# Replacements in a minibinder against a PadR family regulator

The target was a PadR family transcriptional regulator from Candidatus Edwardsbacteria.

Target sequence: MSPRSSDTERLHAPVGCDCHSRRIPRFVVPSLLLLLKVKPGYGYELMQRIDEMGLFNGPADPAAVYRTLRKLESNKLVQSAWDTQNKGPARRCYRITAAGQKSLKTWRSLIAERKKSLEQLLRMFDEG

Starting binder sequence: GIRQIADNLMREFSDEPHGIVIAQKYRARRLGASGSPERQRQARELLEVIRYAERELRRAAEAAQ

All structures and outcomes here were computed rather than measured, with each effect judged by comparing predicted interfaces.

## Round 1: Ile5→Tyr and Arg27→Tyr

The binder with Ile5→Tyr and Arg27→Tyr was predicted to bind more tightly than the starting design and became the reference. In helix 2, Arg27 had formed a salt bridge with target Asp61. Tyrosine gave that up but kept the packing on target Pro59, Asp61 and Pro62 and added Ala60, so a ring may suit this proline-rich surface. Position 5, in helix 1, made no steady contact before or after, though its contribution was not tested separately.

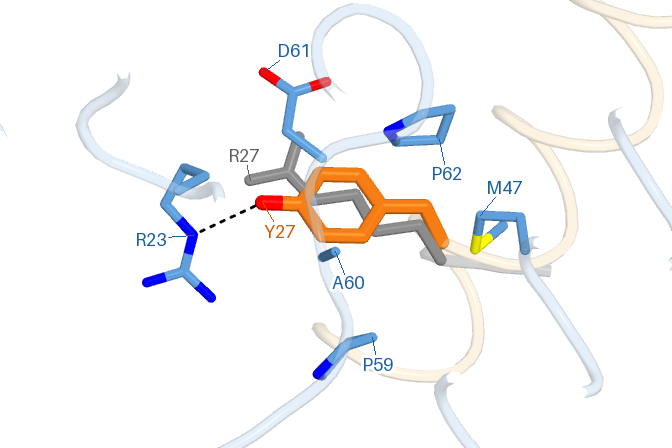
Arg27→Tyr beside target Pro59, Ala60, Asp61 and Pro62, with the old side chain gray, the new one orange and target residues blue. Dashes in these pictures mark polar contacts in a single prediction; the description keeps to bonds found in a majority of the models.

## Round 2: Glu12→Asp and Tyr27→Phe

Together, Glu12→Asp and Tyr27→Phe were computed to be strongly unfavorable, and the reference stood. The shorter Asp12, in helix 1, lost the salt bridge to target Arg67 but kept a hydrogen bond to target Arg70 involving the backbone. Phe27 packed on the same residues as tyrosine. These modest contact changes did not readily explain so large a loss.

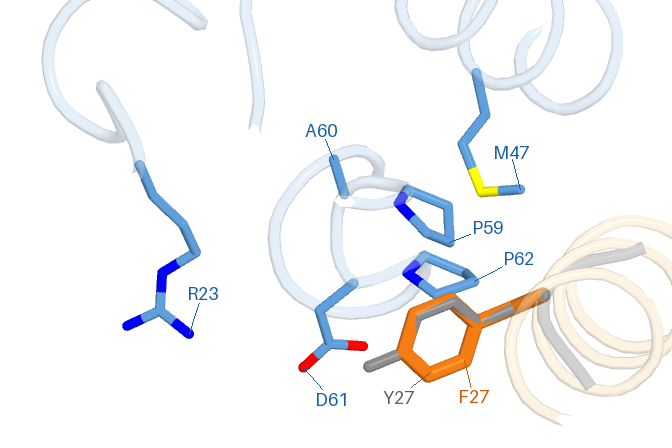
Tyr27→Phe beside target Pro59, Ala60, Asp61 and Pro62.

## Round 3: Leu9→Phe, His18→Tyr and Gln24→Leu

Leu9→Phe, His18→Tyr and Gln24→Leu were predicted to be highly advantageous, and all were carried into the new reference. Leu9 had made no steady contact, whereas phenylalanine reached from helix 1 to target Pro62, Ala63 and Tyr66. Binder Tyr5 now engaged too, hydrogen bonding to target Asp61 and the backbone of Ala63. In helix 2, Tyr18 kept histidine's packing on target Pro89, and Leu24 only grazed target Pro62. Closer engagement of helix 1 plausibly outweighed a few contacts lost nearby, though no replacement was isolated.

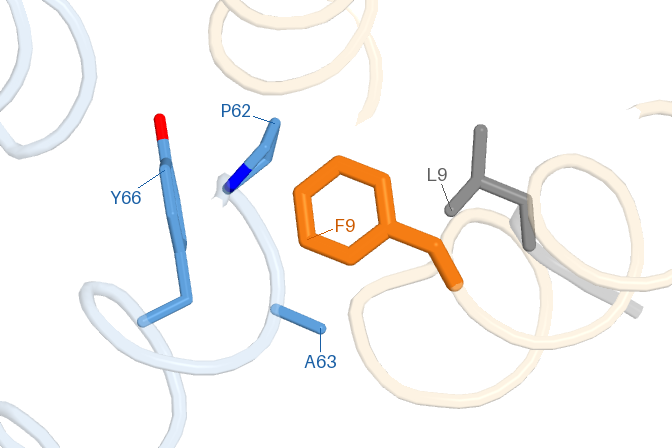
Leu9→Phe beside target Pro62, Ala63 and Tyr66.

## Round 4: Tyr5→Ala and Glu16→Tyr

With Tyr5→Ala and Glu16→Tyr, the binder was predicted to bind much more weakly, so neither was kept. Alanine surrendered the hydrogen bonds to target Asp61 and Ala63. In the binder's loop, Glu16 had packed on target Tyr66, Trp82 and Arg92 and paired with Arg70 and Arg92, while tyrosine merely brushed Trp82 and Arg92. The pose shifted and binder Asp15 lost its salt bridges, suggesting that two separate footholds had been weakened.

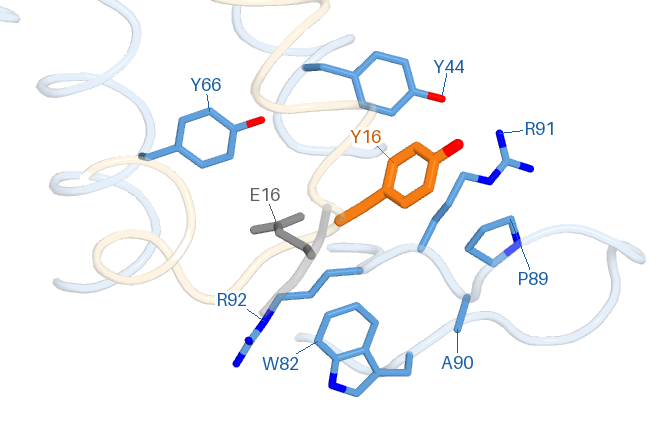
Glu16→Tyr near target Tyr66, Trp82 and Arg92.

## Round 5: Glu16→Gln and Ile22→Leu

Glu16→Gln with Ile22→Leu was predicted to be tolerated, without displacing the reference. Glutamine preserved glutamate's packing and hydrogen bonded to target Tyr94, while Leu22 in helix 2 still lay against target Tyr44. Binder positions 15 and 16 both lost their salt bridges to target Arg70 and Arg92, so fit at position 16 may matter more than charge.

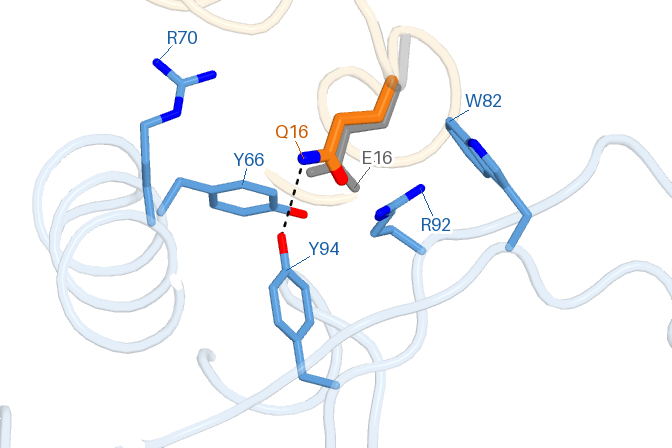
Glu16→Gln among target Tyr66, Arg70, Trp82, Arg92 and Tyr94.

## Round 6: Phe9→Tyr and Gly19→Arg

The pairing of Phe9→Tyr and Gly19→Arg was computed to be very unfavorable and was discarded. Tyr9 held only target Ala63, and binder Tyr5 lost its contacts, perhaps because the added hydroxyl fitted poorly there. In helix 2, Arg19 lost glycine's backbone hydrogen bond to target Tyr66. It reached target Tyr44, Pro89 and Arg91 instead, but placed its positive charge close to that of Arg91.

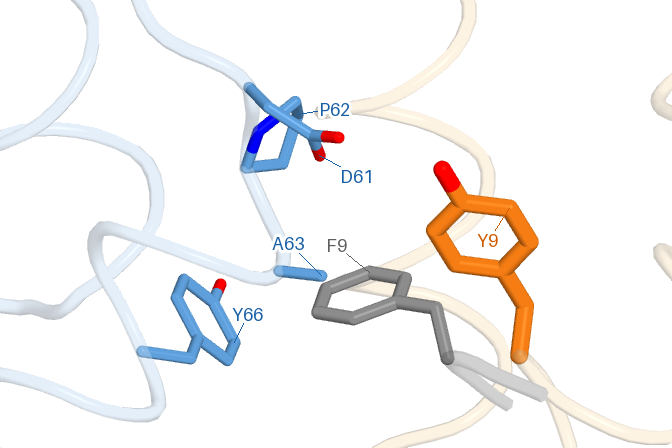
Phe9→Tyr beside target Asp61, Pro62, Ala63 and Tyr66.

## Round 7: Glu12→Ser, Tyr18→Phe and Ala23→Met

Combining Glu12→Ser, Tyr18→Phe and Ala23→Met was predicted to be severely damaging, leaving the reference in place. Ser12 let go of target Arg67, and Phe18 stayed on target Pro89. In helix 2, Ala23 had nestled against target Tyr44, Met47 and Tyr66. Methionine added Gly43 and Pro62 to these, but binder Gly19 lost its hydrogen bond, so the extra bulk may have wedged the helix out of position.

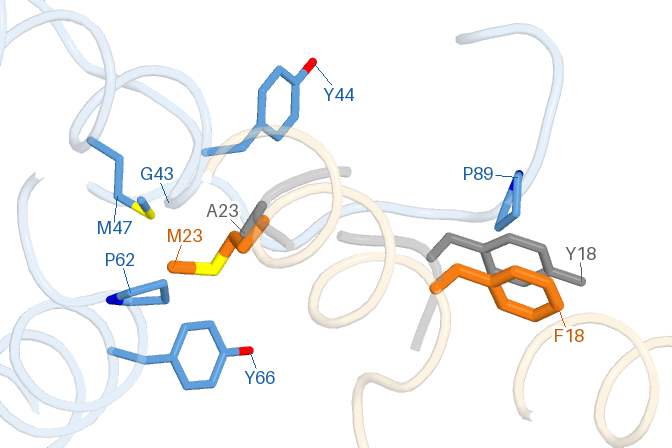
Ala23→Met and Tyr18→Phe with target Tyr44, Met47, Pro62, Tyr66 and Pro89.

## Round 8: Asp15→His, Tyr18→Val and Tyr26→Thr

Asp15→His, Tyr18→Val and Tyr26→Thr gave a binder predicted to bind far more weakly, and it was set aside. Tyr26, in helix 2, had covered target Met47, Gln48 and Asp51 and hydrogen bonded to Asp51, whereas the short threonine reached only Met47. Val18 still touched target Pro89. With His15 in the loop, neither it nor binder Glu16 formed salt bridges. Round 5 had absorbed that same loss, which made the missing ring at position 26 a likelier cause.

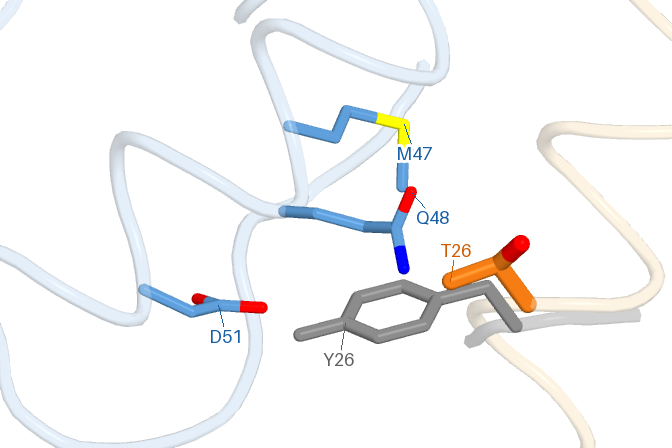
Tyr26→Thr beside target Met47, Gln48 and Asp51.

## Round 9: Phe9→Asp and Glu12→Trp

Phe9→Asp with Glu12→Trp was computed to be highly unfavorable and was dropped. The variant could not be placed reliably on the target, so its contacts were unknown. A carboxylate would be a poor substitute for a ring against target Pro62, Ala63 and Tyr66, and tryptophan could not form the salt bridge to target Arg67.

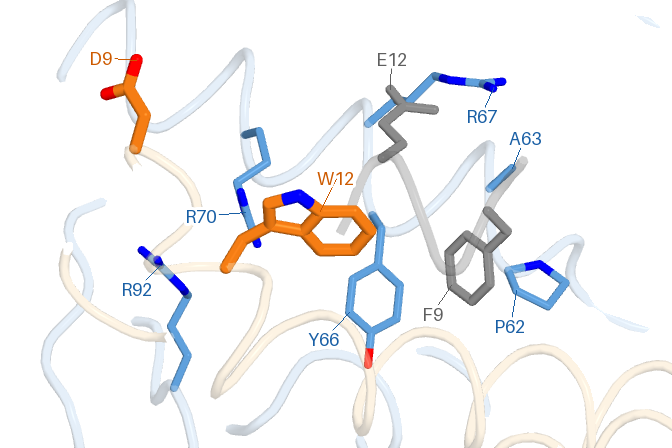
Glu12→Trp and Phe9→Asp, laid onto the earlier design's pose, near target Pro62, Ala63, Tyr66 and Arg67.

## Round 10: Ile20→Met and Ile22→Leu

Ile20→Met and Ile22→Leu were predicted to be neutral, and the reference was retained. In helix 2, Met20 made only glancing contact with target Tyr66, where isoleucine had packed, and Leu22 again rested on target Tyr44. Both sites seemed to allow some variation in hydrophobic shape.

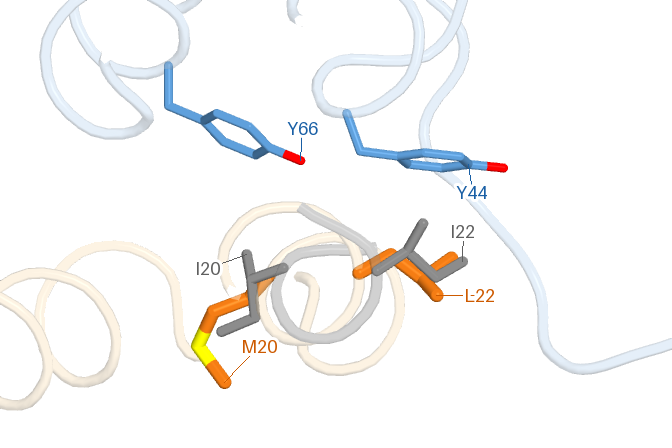
Ile22→Leu and Ile20→Met beside target Tyr44 and Tyr66.

## Round 11: Tyr5→Thr, Phe9→Leu and Arg30→Ala

The set Tyr5→Thr, Phe9→Leu and Arg30→Ala was predicted to be very damaging and went no further. Thr5 made no steady contact, and Leu9 touched only target Ala63. In helix 2, Ala30 stayed on target Pro59 but could not replace the salt bridge to target Asp51. Each smaller side chain gave something up, so the losses may have accumulated.

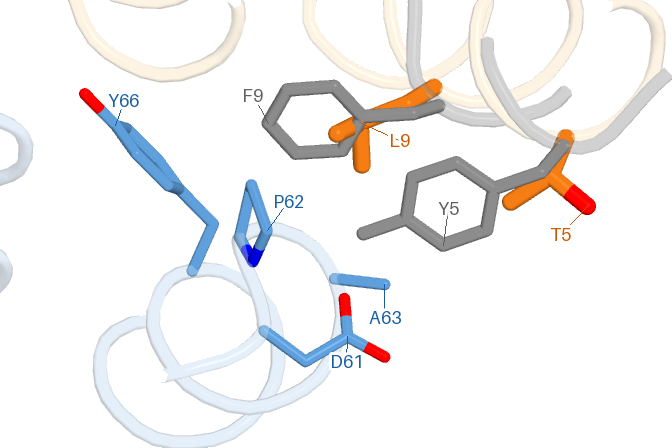
Phe9→Leu and Tyr5→Thr beside target Asp61, Pro62, Ala63 and Tyr66.

## Round 12: Gly19→Gln, Tyr26→Ile and Tyr27→Arg

After Gly19→Gln, Tyr26→Ile and Tyr27→Arg, the binder was predicted to bind much more weakly, and the reference held. Gln19 traded the hydrogen bond to target Tyr66 for packing on Tyr44 and Arg91. Ile26 packed on target Tyr44, Met47 and Gln48 but lost Asp51. Arg27 hydrogen bonded to the backbone of target Pro59 and Ala60 but no longer packed on Pro59. The new contacts apparently could not make up for the two rings.

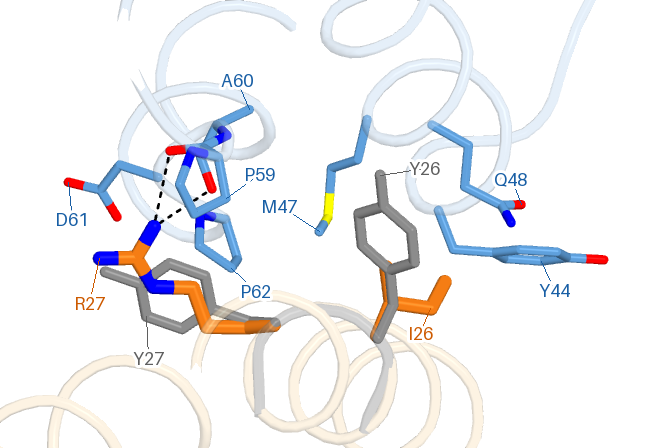
Tyr27→Arg and Tyr26→Ile with target Tyr44, Met47, Gln48, Pro59, Ala60 and Pro62.

## Round 13: Glu12→Ser, Phe13→Trp and Gly19→Pro

Glu12→Ser, Phe13→Trp and Gly19→Pro were predicted to be tolerated, though none was adopted. Ser12 exchanged the salt bridge to target Arg67 for a hydrogen bond to Arg70 involving the backbone. In the loop, Trp13 kept phenylalanine's packing on target Tyr66 and Arg70 but not Arg67. Compact Pro19 lay against target Tyr44 and Arg91, without the hydrogen bond to Tyr66. Neither lost interaction seemed essential, which argued against Ser12 as the main cause in round 7.

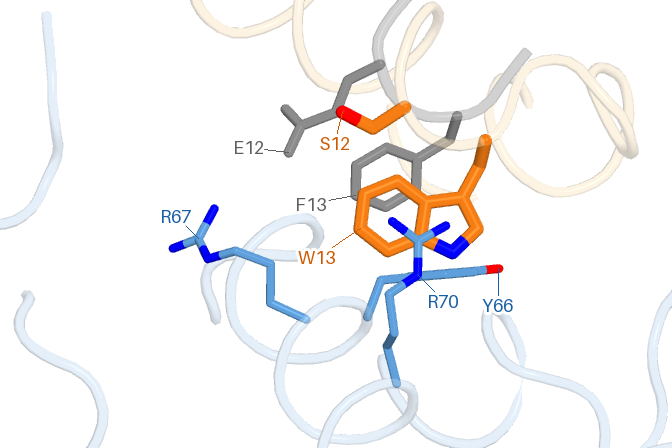
Phe13→Trp and Glu12→Ser beside target Tyr66, Arg67 and Arg70.

## Round 14: Glu12→Tyr and Arg30→Phe

Glu12→Tyr plus Arg30→Phe was computed to be strongly unfavorable and was rejected. Tyr12 made no steady contact. Phe30 packed on target Gly58 and Pro59 but lost the salt bridge to Asp51. As in round 11, this suggested a preference for positive charge at position 30, although bulk at position 12 could also have contributed.

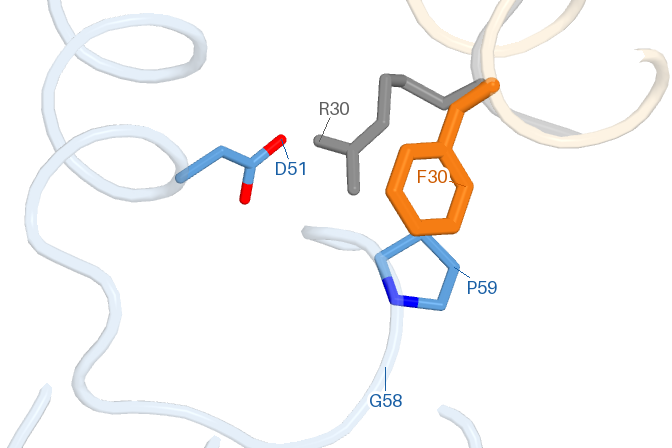
Arg30→Phe beside target Asp51, Gly58 and Pro59.

## Round 15: Ser14→Ala and Ile20→Val

Ser14→Ala and Ile20→Val were predicted to be advantageous, and this variant became the reference. Loop position 14 made no steady contact in either form, and Val20 packed on target Tyr66 as isoleucine had. Binder Ala23 lost its contact with target Met47. The contacts did not explain the gain.

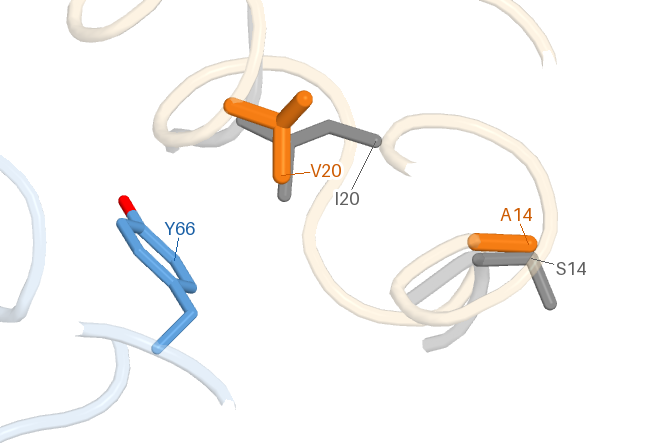
Ile20→Val and Ser14→Ala, shown with target Tyr66.

## Round 16: Glu12→Asp and Tyr26→Trp

Glu12→Asp with Tyr26→Trp was computed to be neutral, so the reference was unchanged. Asp12 made no steady contact. Trp26 packed on target Met47, Gln48 and Glu52 and kept a hydrogen bond to Asp51, consistent with a preference for a ring bearing a donor. The tolerance of Asp12 here cast suspicion on Tyr27→Phe in round 2, though the backgrounds differed.

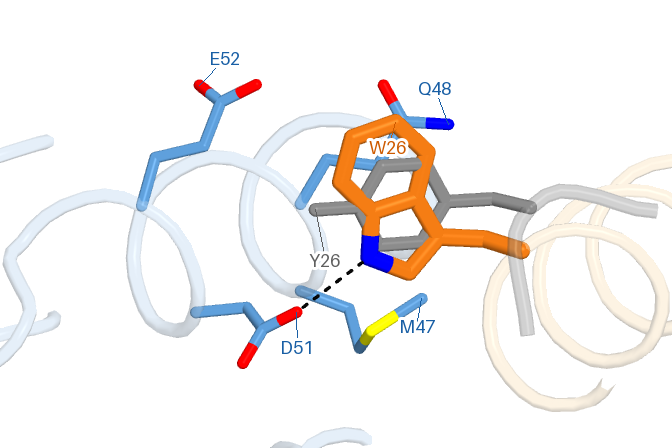
Tyr26→Trp beside target Met47, Gln48, Asp51 and Glu52.

## The final design

The best design came from round 15 and was predicted to bind far more tightly than the start, with a confidently modelled interface. It carried Ile5→Tyr, Leu9→Phe, Ser14→Ala, His18→Tyr, Ile20→Val, Gln24→Leu and Arg27→Tyr.

Final binder sequence: GIRQYADNFMREFADEPYGVVIALKYYARRLGASGSPERQRQARELLEVIRYAERELRRAAEAAQ

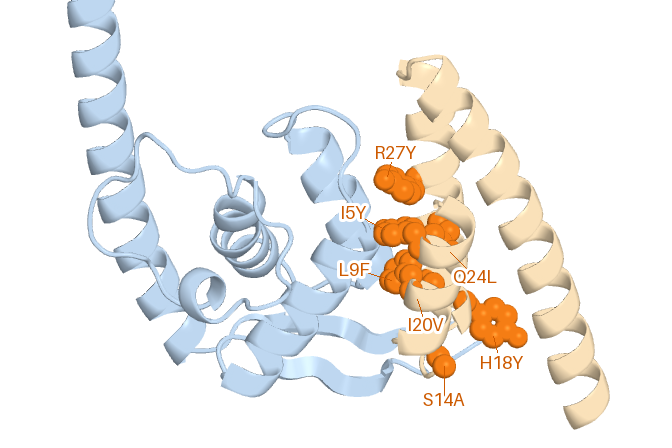
The whole final complex, with the target pale blue, the binder pale orange and side chains that differ from the start as orange spheres.

## What this target wants from a binder

The predictions favored aromatic side chains around the target's stretch from Pro59 to Tyr66: binder Tyr5 hydrogen bonding to Asp61 and Ala63, Phe9 covering Pro62, Ala63 and Tyr66, and Tyr27 lying on the prolines. Target Asp51 was best served by tyrosine or tryptophan at binder position 26 and arginine at 30.

Near target Tyr44 and Tyr66, they favored compact binder residues, with glycine or proline at 19, valine at 20 and alanine at 23, alongside isoleucine or leucine at 22. The loop suited an aromatic residue at 13 and glutamate or glutamine at 16. Salt bridges from binder positions 12, 15 and 16 appeared in the best design but could be lost at little predicted cost.

The changes to avoid were shrinking the rings at 5, 9 or 26, adding a hydroxyl or charge at 9, replacing Tyr27 or Arg30, placing long side chains at 19 or 23, and introducing rings at 12 or 16. Because every round combined replacements, each of these preferences remained an inference.